User: What is the target?

Expert: It is a Halobacterial output domain-containing protein from Actinomycetota. The site is a largely helical surface bordered by strands and loops.

User: Here are the target and an 86-residue starting minibinder.

Target: MYELTWRYGDEHVTVPLRDLTPDGLLDAAANADMDYSIFSDLFLVRLLYSLTYQVLTHGRAEVSVDGVGELVVRRAA

Binder: GKIYIIDYEGEVKEASPEDFELESSNGKVDDENVEASVLVNALFFLYENVEDAYNYSVEDATLKKLSENEYEVTVKGKYSLIVVVQ

Here is the predicted structure of the unmutated complex.
Amino acid sequence: MYELTWRYGDEHVTVPLRDLTPDGLLDAAANADMDYSIFSDLFLVRLLYSLTYQVLTHGRAEVSVDGVGELVVRRAA
Amino acid sequence: GKIYIIDYEGEVKEASPEDFELESSNGKVDDENVEASVLVNALFFLYENVEDAYNYSVEDATLKKLSENEYEVTVKGKYSLIVVVQ
């Protein structure tokens, strides 16, 4: 179980992220009311690759996406 | 170093992490984190080659070091790959 924090401008929202899978990420984005309409299938996979690698190596991930904001993933309590 | 994946049928493919990294990402895949690199590249190789693999995450994977430069990655006890780091 993880948490996804979406930071955009001066705002942020944190939602549950059940797993590091494509469907897990899409469900979290929907729960955060994120406009992910620009995510092609390839972009989604590339984003997930970066998130997964950083979680494995650093215990958390932070990825900046132009036009979307910042996505932070960490293990839930 | 370079990472090669030997699939179940013995076909050798070089891992291409640049195909998956985001150019705007704050993090990069590198050789200093060999076991993480092995796990991620093995899992995403499965994503490209096996339709139902997208239902599994890195938490479903186990890594076993076979030798100085060879690893076995097993996903959910169902898929197994040999990964060679050179």
């Amino acid at each position: 179980m993880y948490e996804l924090t979406w930071r955009y401008g001066d705002e942020h929202v944190t939602v549950p992220l059940r797993d590091l899978t494509p469907d897990g990420l899409l469900d979290a984005a929907a729960n955060a009311d994120m406009d992910y309409s620009i995510f092609s299938d390839l972009f989604l996979v590339r984003l997930l690759y970066s998130l997964t690698y950083q979680v494995l190596t650093h215990g958390r991930a932070e990825v900046s996406v132009d036009g979307v904001g910042e996505l932070v993933v960490r293990r839930a309590a | 170093g370079k990472i090669y994946i030997i699939d179940y049928e013995g076909e050798v493919k070089e891992a291409s992490p640049e195909d998956f990294e985001l150019e705007s990402s704050n993090g990069k895949v590198d050789d200093e984190n060999v076991e993480a690199s092995v796990l991620v590249n093995a899992l995403f190789f499965l994503y490209e080659n096996v339709e139902d693999a997208y239902n599994y995450s890195v938490e479903d994977a186990t890594l076993k070091k076979l030798s100085e430069n060879e690893y076995e990655v097993t996903v959910k006890g169902k898929y197994s790959l040999i990964v060679v780091v050179q």

How do they meet?

Expert: The binder's helix lies against target Val45, Tyr49, Tyr53 and Leu56, while its loops reach target Pro22, Arg46 and Ser64. All structures and binding outcomes here come from prediction, not measurement. Each variant edits the working design, meaning the best binder so far.

User: What does A36V+Y56N do?

Expert: Binder Ala36 rests on target Tyr53 and Leu56; binder Tyr56 grazes target Thr21. The variant is inferior by the score and cannot be placed reliably. Valine may crowd a snug spot, though either edit could be responsible.

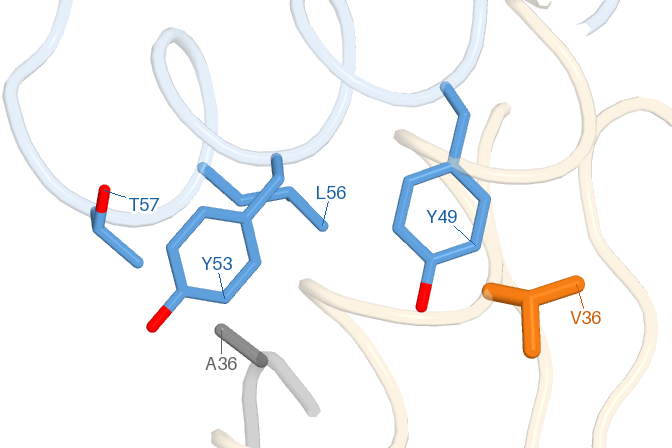
A36V overlaid on the earlier pose, with the old side chain gray, the new orange, and target Tyr53 and Leu56 blue. In every panel, a dashed line is a polar contact in that particular model; some don't hold up in repeat predictions, and the text doesn't count them.

User: And S37L+F44I?

Expert: Binder Ser37 brushes target Tyr53; binder Phe44 covers target Val45, Leu48 and Tyr49. The modelled interaction gets much stronger, making this the working design. Leu37 skims both target tyrosines, and Ile44 retains target Val45 and Tyr49. Together they may fit this nonpolar face better.

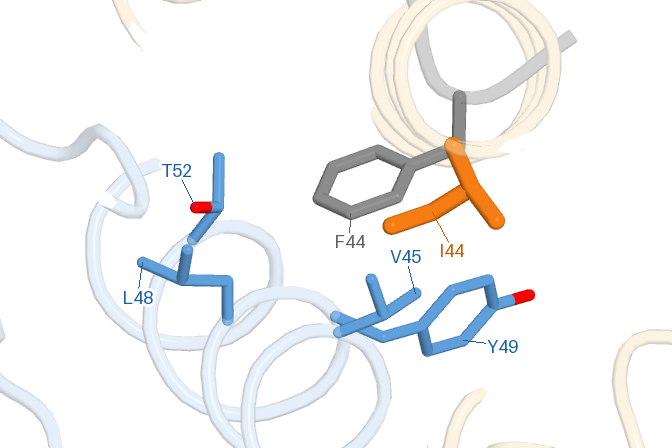
F44I beside target Val45, Leu48 and Tyr49.

User: What about D19Y+F20W+S57M?

Expert: Binder Phe20 nestles among target Leu42, Val45, Arg46 and Tyr49. Binder Asp19 grazes target Arg46, and binder Ser57 target Leu20 and Thr21. This is far inferior by the score, with no dependable pose. The larger side chains may not fit.

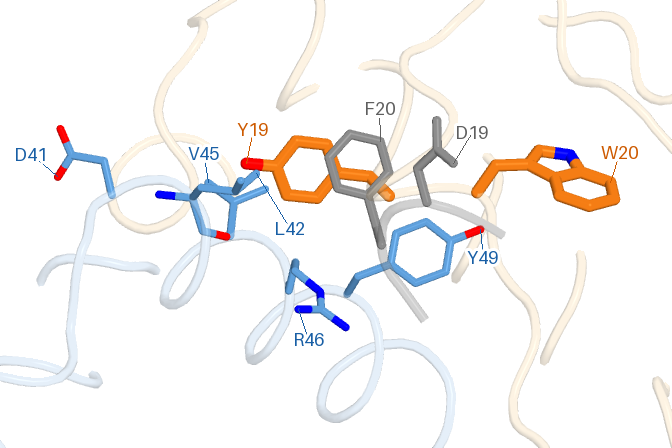
F20W and D19Y overlaid on the earlier pose, near target Leu42 and Arg46.

User: N26R+Y56Q?

Expert: Binder Asn26 leans on target Gln54; binder Tyr56 skims target Leu20 and Thr21. The modelled interaction gets much weaker. Placement is too uncertain for contacts to explain why.

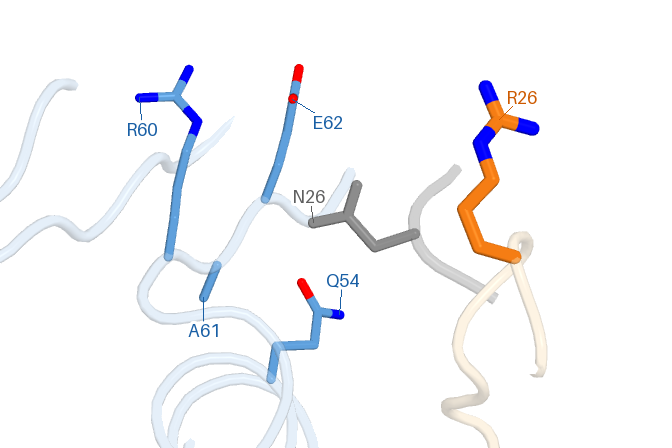
N26R overlaid on the earlier pose, near target Gln54 and Glu62.

User: How does L22D+S57T fare?

Expert: Binder Leu22 sits against target Arg46 and Leu47, its backbone hydrogen-bonding to Ser50; binder Ser57 brushes target Leu20 and Thr21. By the score, it is far inferior. The pose shifts, and although Thr57 meets target Thr21, Asp22 finds no lasting partner. A carboxylate probably suits leucine's greasy niche poorly.

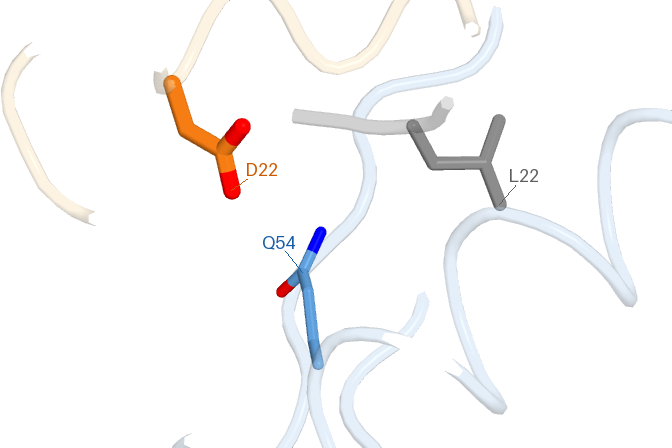
L22D with target Gln54, the old binder overlaid on the new pose.

User: And Y54H+V58H?

Expert: Binder Tyr54 rests on target Pro22 and shares a backbone hydrogen bond with Asp23; binder Val58 meets target Thr52 and Leu56. The modelled interaction weakens sharply, leaving no trustworthy pose. Histidine may be too large and polar for valine's place.

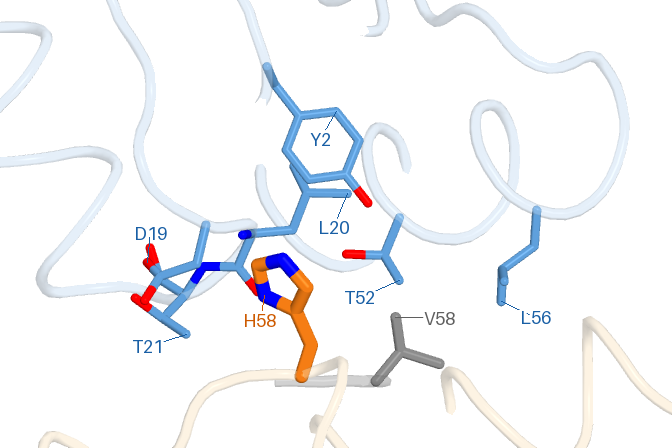
V58H overlaid on the earlier pose, near target Thr52 and Leu56.

User: L37Y+Y47V+V58A?

Expert: Binder Leu37 skims target Tyr49 and Tyr53, binder Tyr47 contacts target Pro22, and binder Val58 contacts target Thr52 and Leu56. The result is far inferior by the score, its placement unresolved. Shrinking two side chains plausibly removes useful packing.

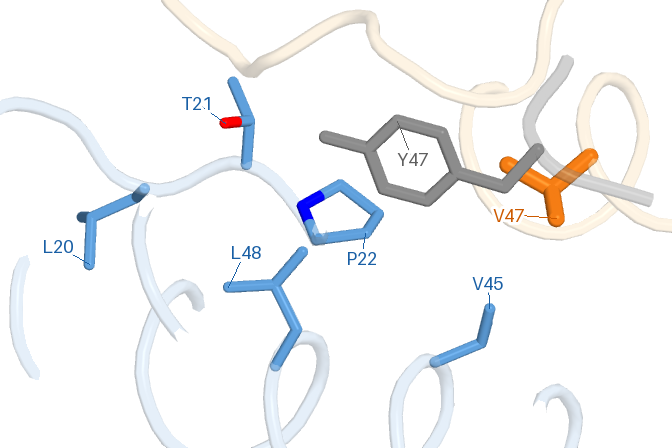
Y47V near target Pro22 and Val45.

User: What happens with S24Y+I44G+Y54E?

Expert: Binder Ser24 hydrogen-bonds to target Gln54 and the Glu62 backbone. Binder Ile44 covers target Val45 and Tyr49; binder Tyr54 meets target Pro22 and Asp23. The modelled interaction gets weaker. Tyr24 disengages, Gly44 hardly reaches target Val45, and Glu54 lies near target Asp23. Lost packing and charge repulsion may both contribute.

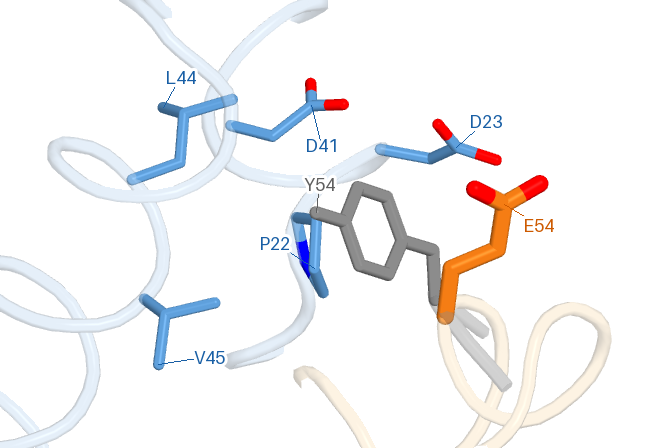
Y54E near target Pro22, Asp23 and Asp41.

User: A36W+N55H?

Expert: Binder Ala36 abuts target Tyr53 and Leu56; binder Asn55 grazes target Thr21 and Asp23. This variant is far inferior by the score and lacks a reliable pose. As with valine, position 36 may have too little room.

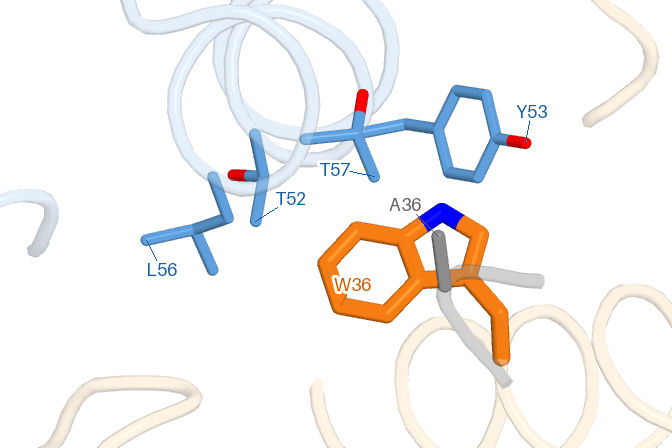
A36W beside target Tyr53 and Leu56.

User: And P17A+N41V?

Expert: Binder Pro17 and Asn41 both touch target Tyr49, the asparagine also hydrogen-bonding to it. The modelled interaction becomes much weaker, with placement uncertain. Valine's side chain cannot make that bond, which may matter.

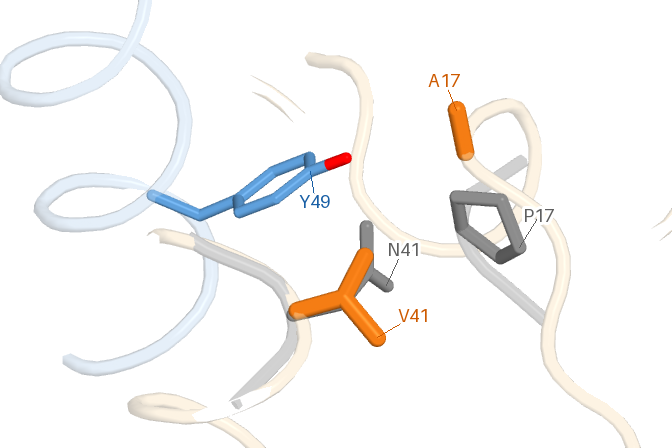
N41V and P17A around target Tyr49.

User: How about F20Y+Y54N?

Expert: Binder Phe20 contacts target Leu42, Val45, Arg46 and Tyr49; binder Tyr54 meets target Pro22 and Asp23. The score is essentially unchanged, so the working design stays. Tyr20 loses only target Leu42, and Asn54 keeps target Pro22 without the backbone bond. Apparently enough packing survives.

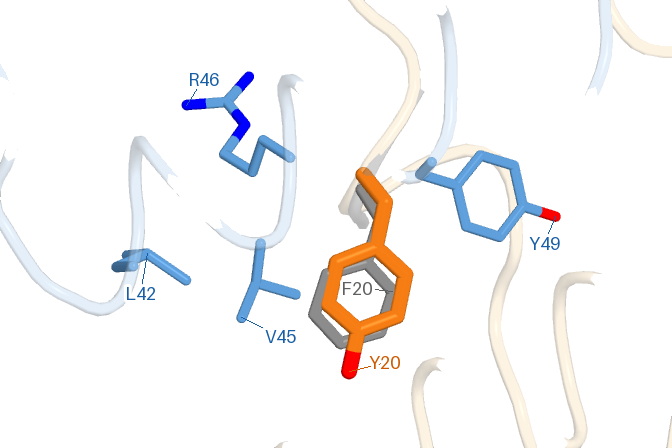
F20Y among target Val45, Arg46 and Tyr49.

User: I44H+Y56F?

Expert: Binder Ile44 lies on target Val45 and Tyr49; binder Tyr56 brushes target Leu20 and Thr21. The variant is superior by the score and becomes the working design. Both replacements keep those partners, while binder Tyr47 and Tyr54 gain packing against target Val45, suggesting an indirect benefit.

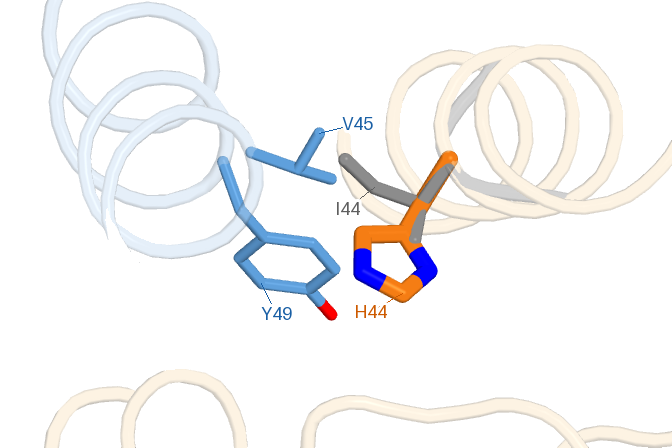
I44H beside target Val45 and Tyr49.

User: What of L39S+Y54I+S57H?

Expert: Binder Leu39 contacts target Leu56; binder Tyr54 meets target Pro22, Asp23, Asp41 and Val45; binder Ser57 skims target Leu20 and Thr21. The modelled interaction gets far weaker, and no credible pose emerges. Losing leucine and tyrosine packing together could explain it.

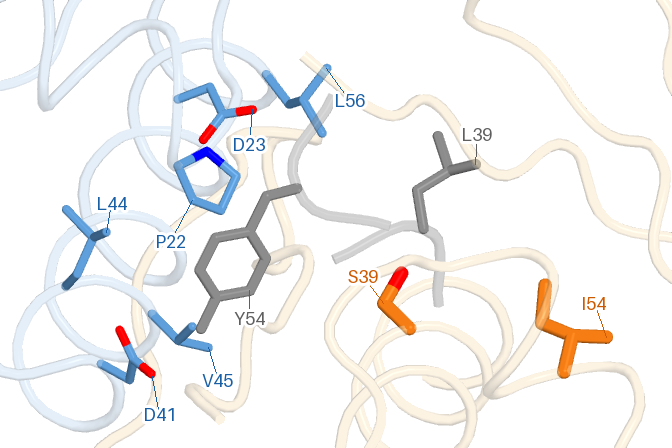
Y54I and L39S overlaid on the earlier pose, near target Pro22, Asp41 and Leu56.

User: Y47R+E48L?

Expert: Binder Tyr47 touches target Pro22 and Val45; binder Glu48 has no consistent partner. The modelled interaction strengthens, and both edits are kept. Arg47 hydrogen-bonds to target Leu20's backbone, and both new residues press against target Val45. A long hydrogen-bond donor and extra nonpolar cover seem to suit this patch.

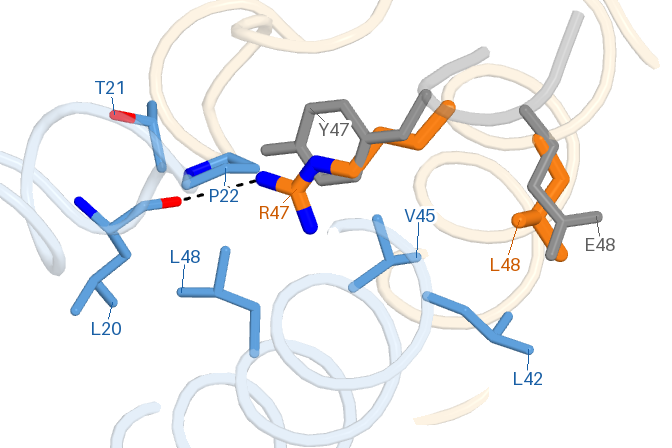
Y47R and E48L near target Leu20 and Val45.

User: And V29M+R47V?

Expert: Binder Val29 grazes target Tyr53; binder Arg47 engages target Leu20 and Val45. By the score, this is far inferior. Met29 still grazes that tyrosine, while Val47 keeps target Val45 but loses the hydrogen bond, a likely cost.

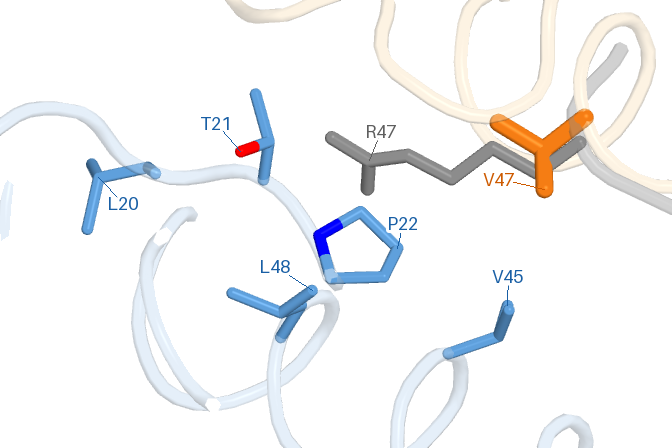
R47V near target Leu20 and Val45.

User: E23D+S24D+H44F?

Expert: Binder Glu23 brushes target Val63 and Ser64, and binder Ser24 target Ser50, Gln54 and Glu62. Binder His44 covers target Val45, Arg46 and Tyr49. The score holds about level, and the working design stays. Neither aspartate makes lasting contact, while Phe44 keeps histidine's partners, so either ring seems adequate here.

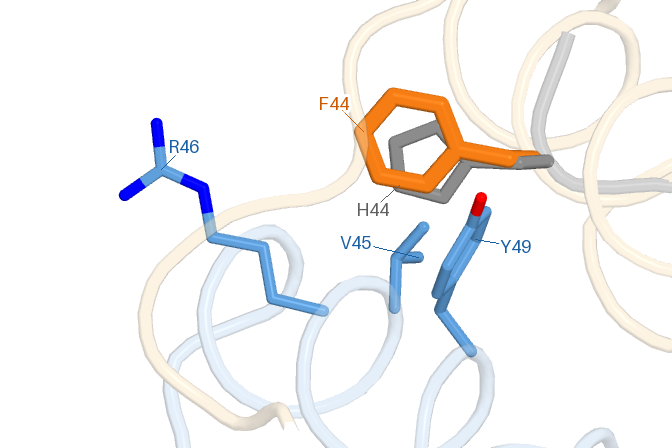
H44F beside target Val45, Arg46 and Tyr49.

User: What does E23Q+Y54G do?

Expert: Binder Glu23 skims target Val63 and Ser64; binder Tyr54 lies against target Pro22, Val45 and Asp41, hydrogen-bonding to the aspartate. The modelled interaction weakens. Gln23 keeps its light contacts, but Gly54 only grazes target Pro22, so the missing tyrosine is the likelier cause.

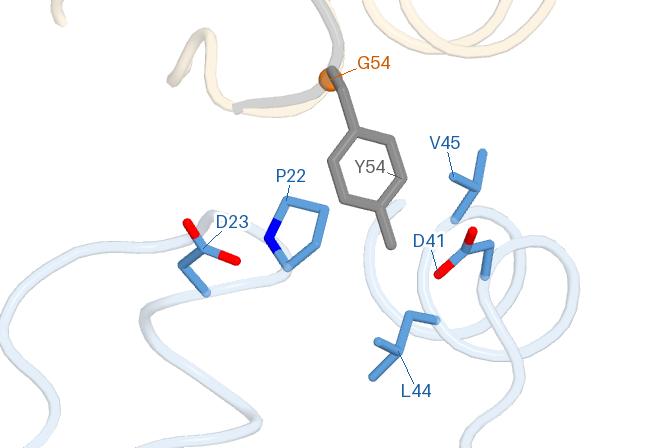
Y54G near target Pro22, Asp41 and Val45.

User: And S24G+F45Y+F56Y?

Expert: Binder Ser24 lightly touches target Ser50, Gln54 and Glu62; binder Phe45 has no regular partner; binder Phe56 brushes target Leu20 and Thr21. This is superior by the score, and all three edits are kept. Binder Tyr45 and Tyr56 behave like their predecessors. Binder Gly24 and Asn26 gain backbone hydrogen bonds with target Asp66 and Ser64, respectively. Glycine's flexibility may let the loop settle along the target's strand.

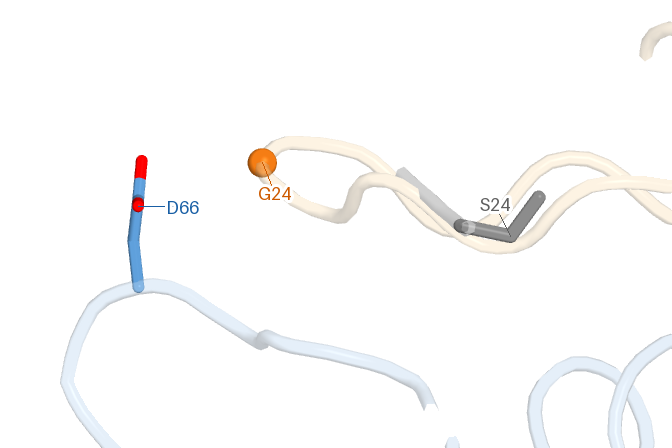
S24G near target Asp66, the old binder overlaid on the new pose.

User: Which design is best overall?

Expert: That working design, far superior to the start by the score. It carries S24G+S37L+F44H+F45Y+Y47R+E48L, with position 56 back to tyrosine.

Its sequence: GKIYIIDYEGEVKEASPEDFELEGSNGKVDDENVEALVLVNALHYLRLNVEDAYNYSVEDATLKKLSENEYEVTVKGKYSLIVVVQ

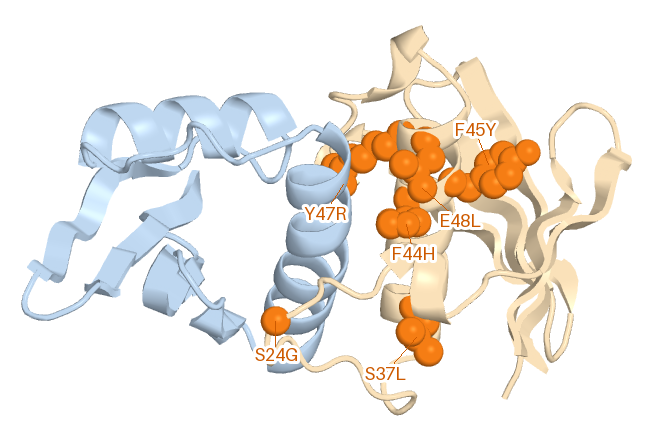
The final complex, with the target pale blue, the binder pale orange and side chains differing from the start as orange spheres.

User: What does this target want from a binder?

Expert: The predictions favor close packing over target Val45, Tyr49, Tyr53 and Leu56. On the binder's helix, that means small Ala36, nonpolar Leu37, Leu39, Val40 and Leu48, and a substantial side chain such as histidine at 44. Binder Asn41 and Arg47 add hydrogen bonds to target Tyr49 and the Leu20 backbone.

In the binder's loops, they favor an aromatic at 20, nonpolar Leu22 and Val58, flexible Gly24, and Asn26 beside the target's strand. Binder Tyr54 suits the patch around target Pro22 and Asp41, although asparagine is tolerated in one variant.

They disfavor bulk at binder position 36, acids at 22 or 54, glycine at 44 or 54, and valine at 41 or 47. Every variant combines edits, so these individual preferences remain inferences.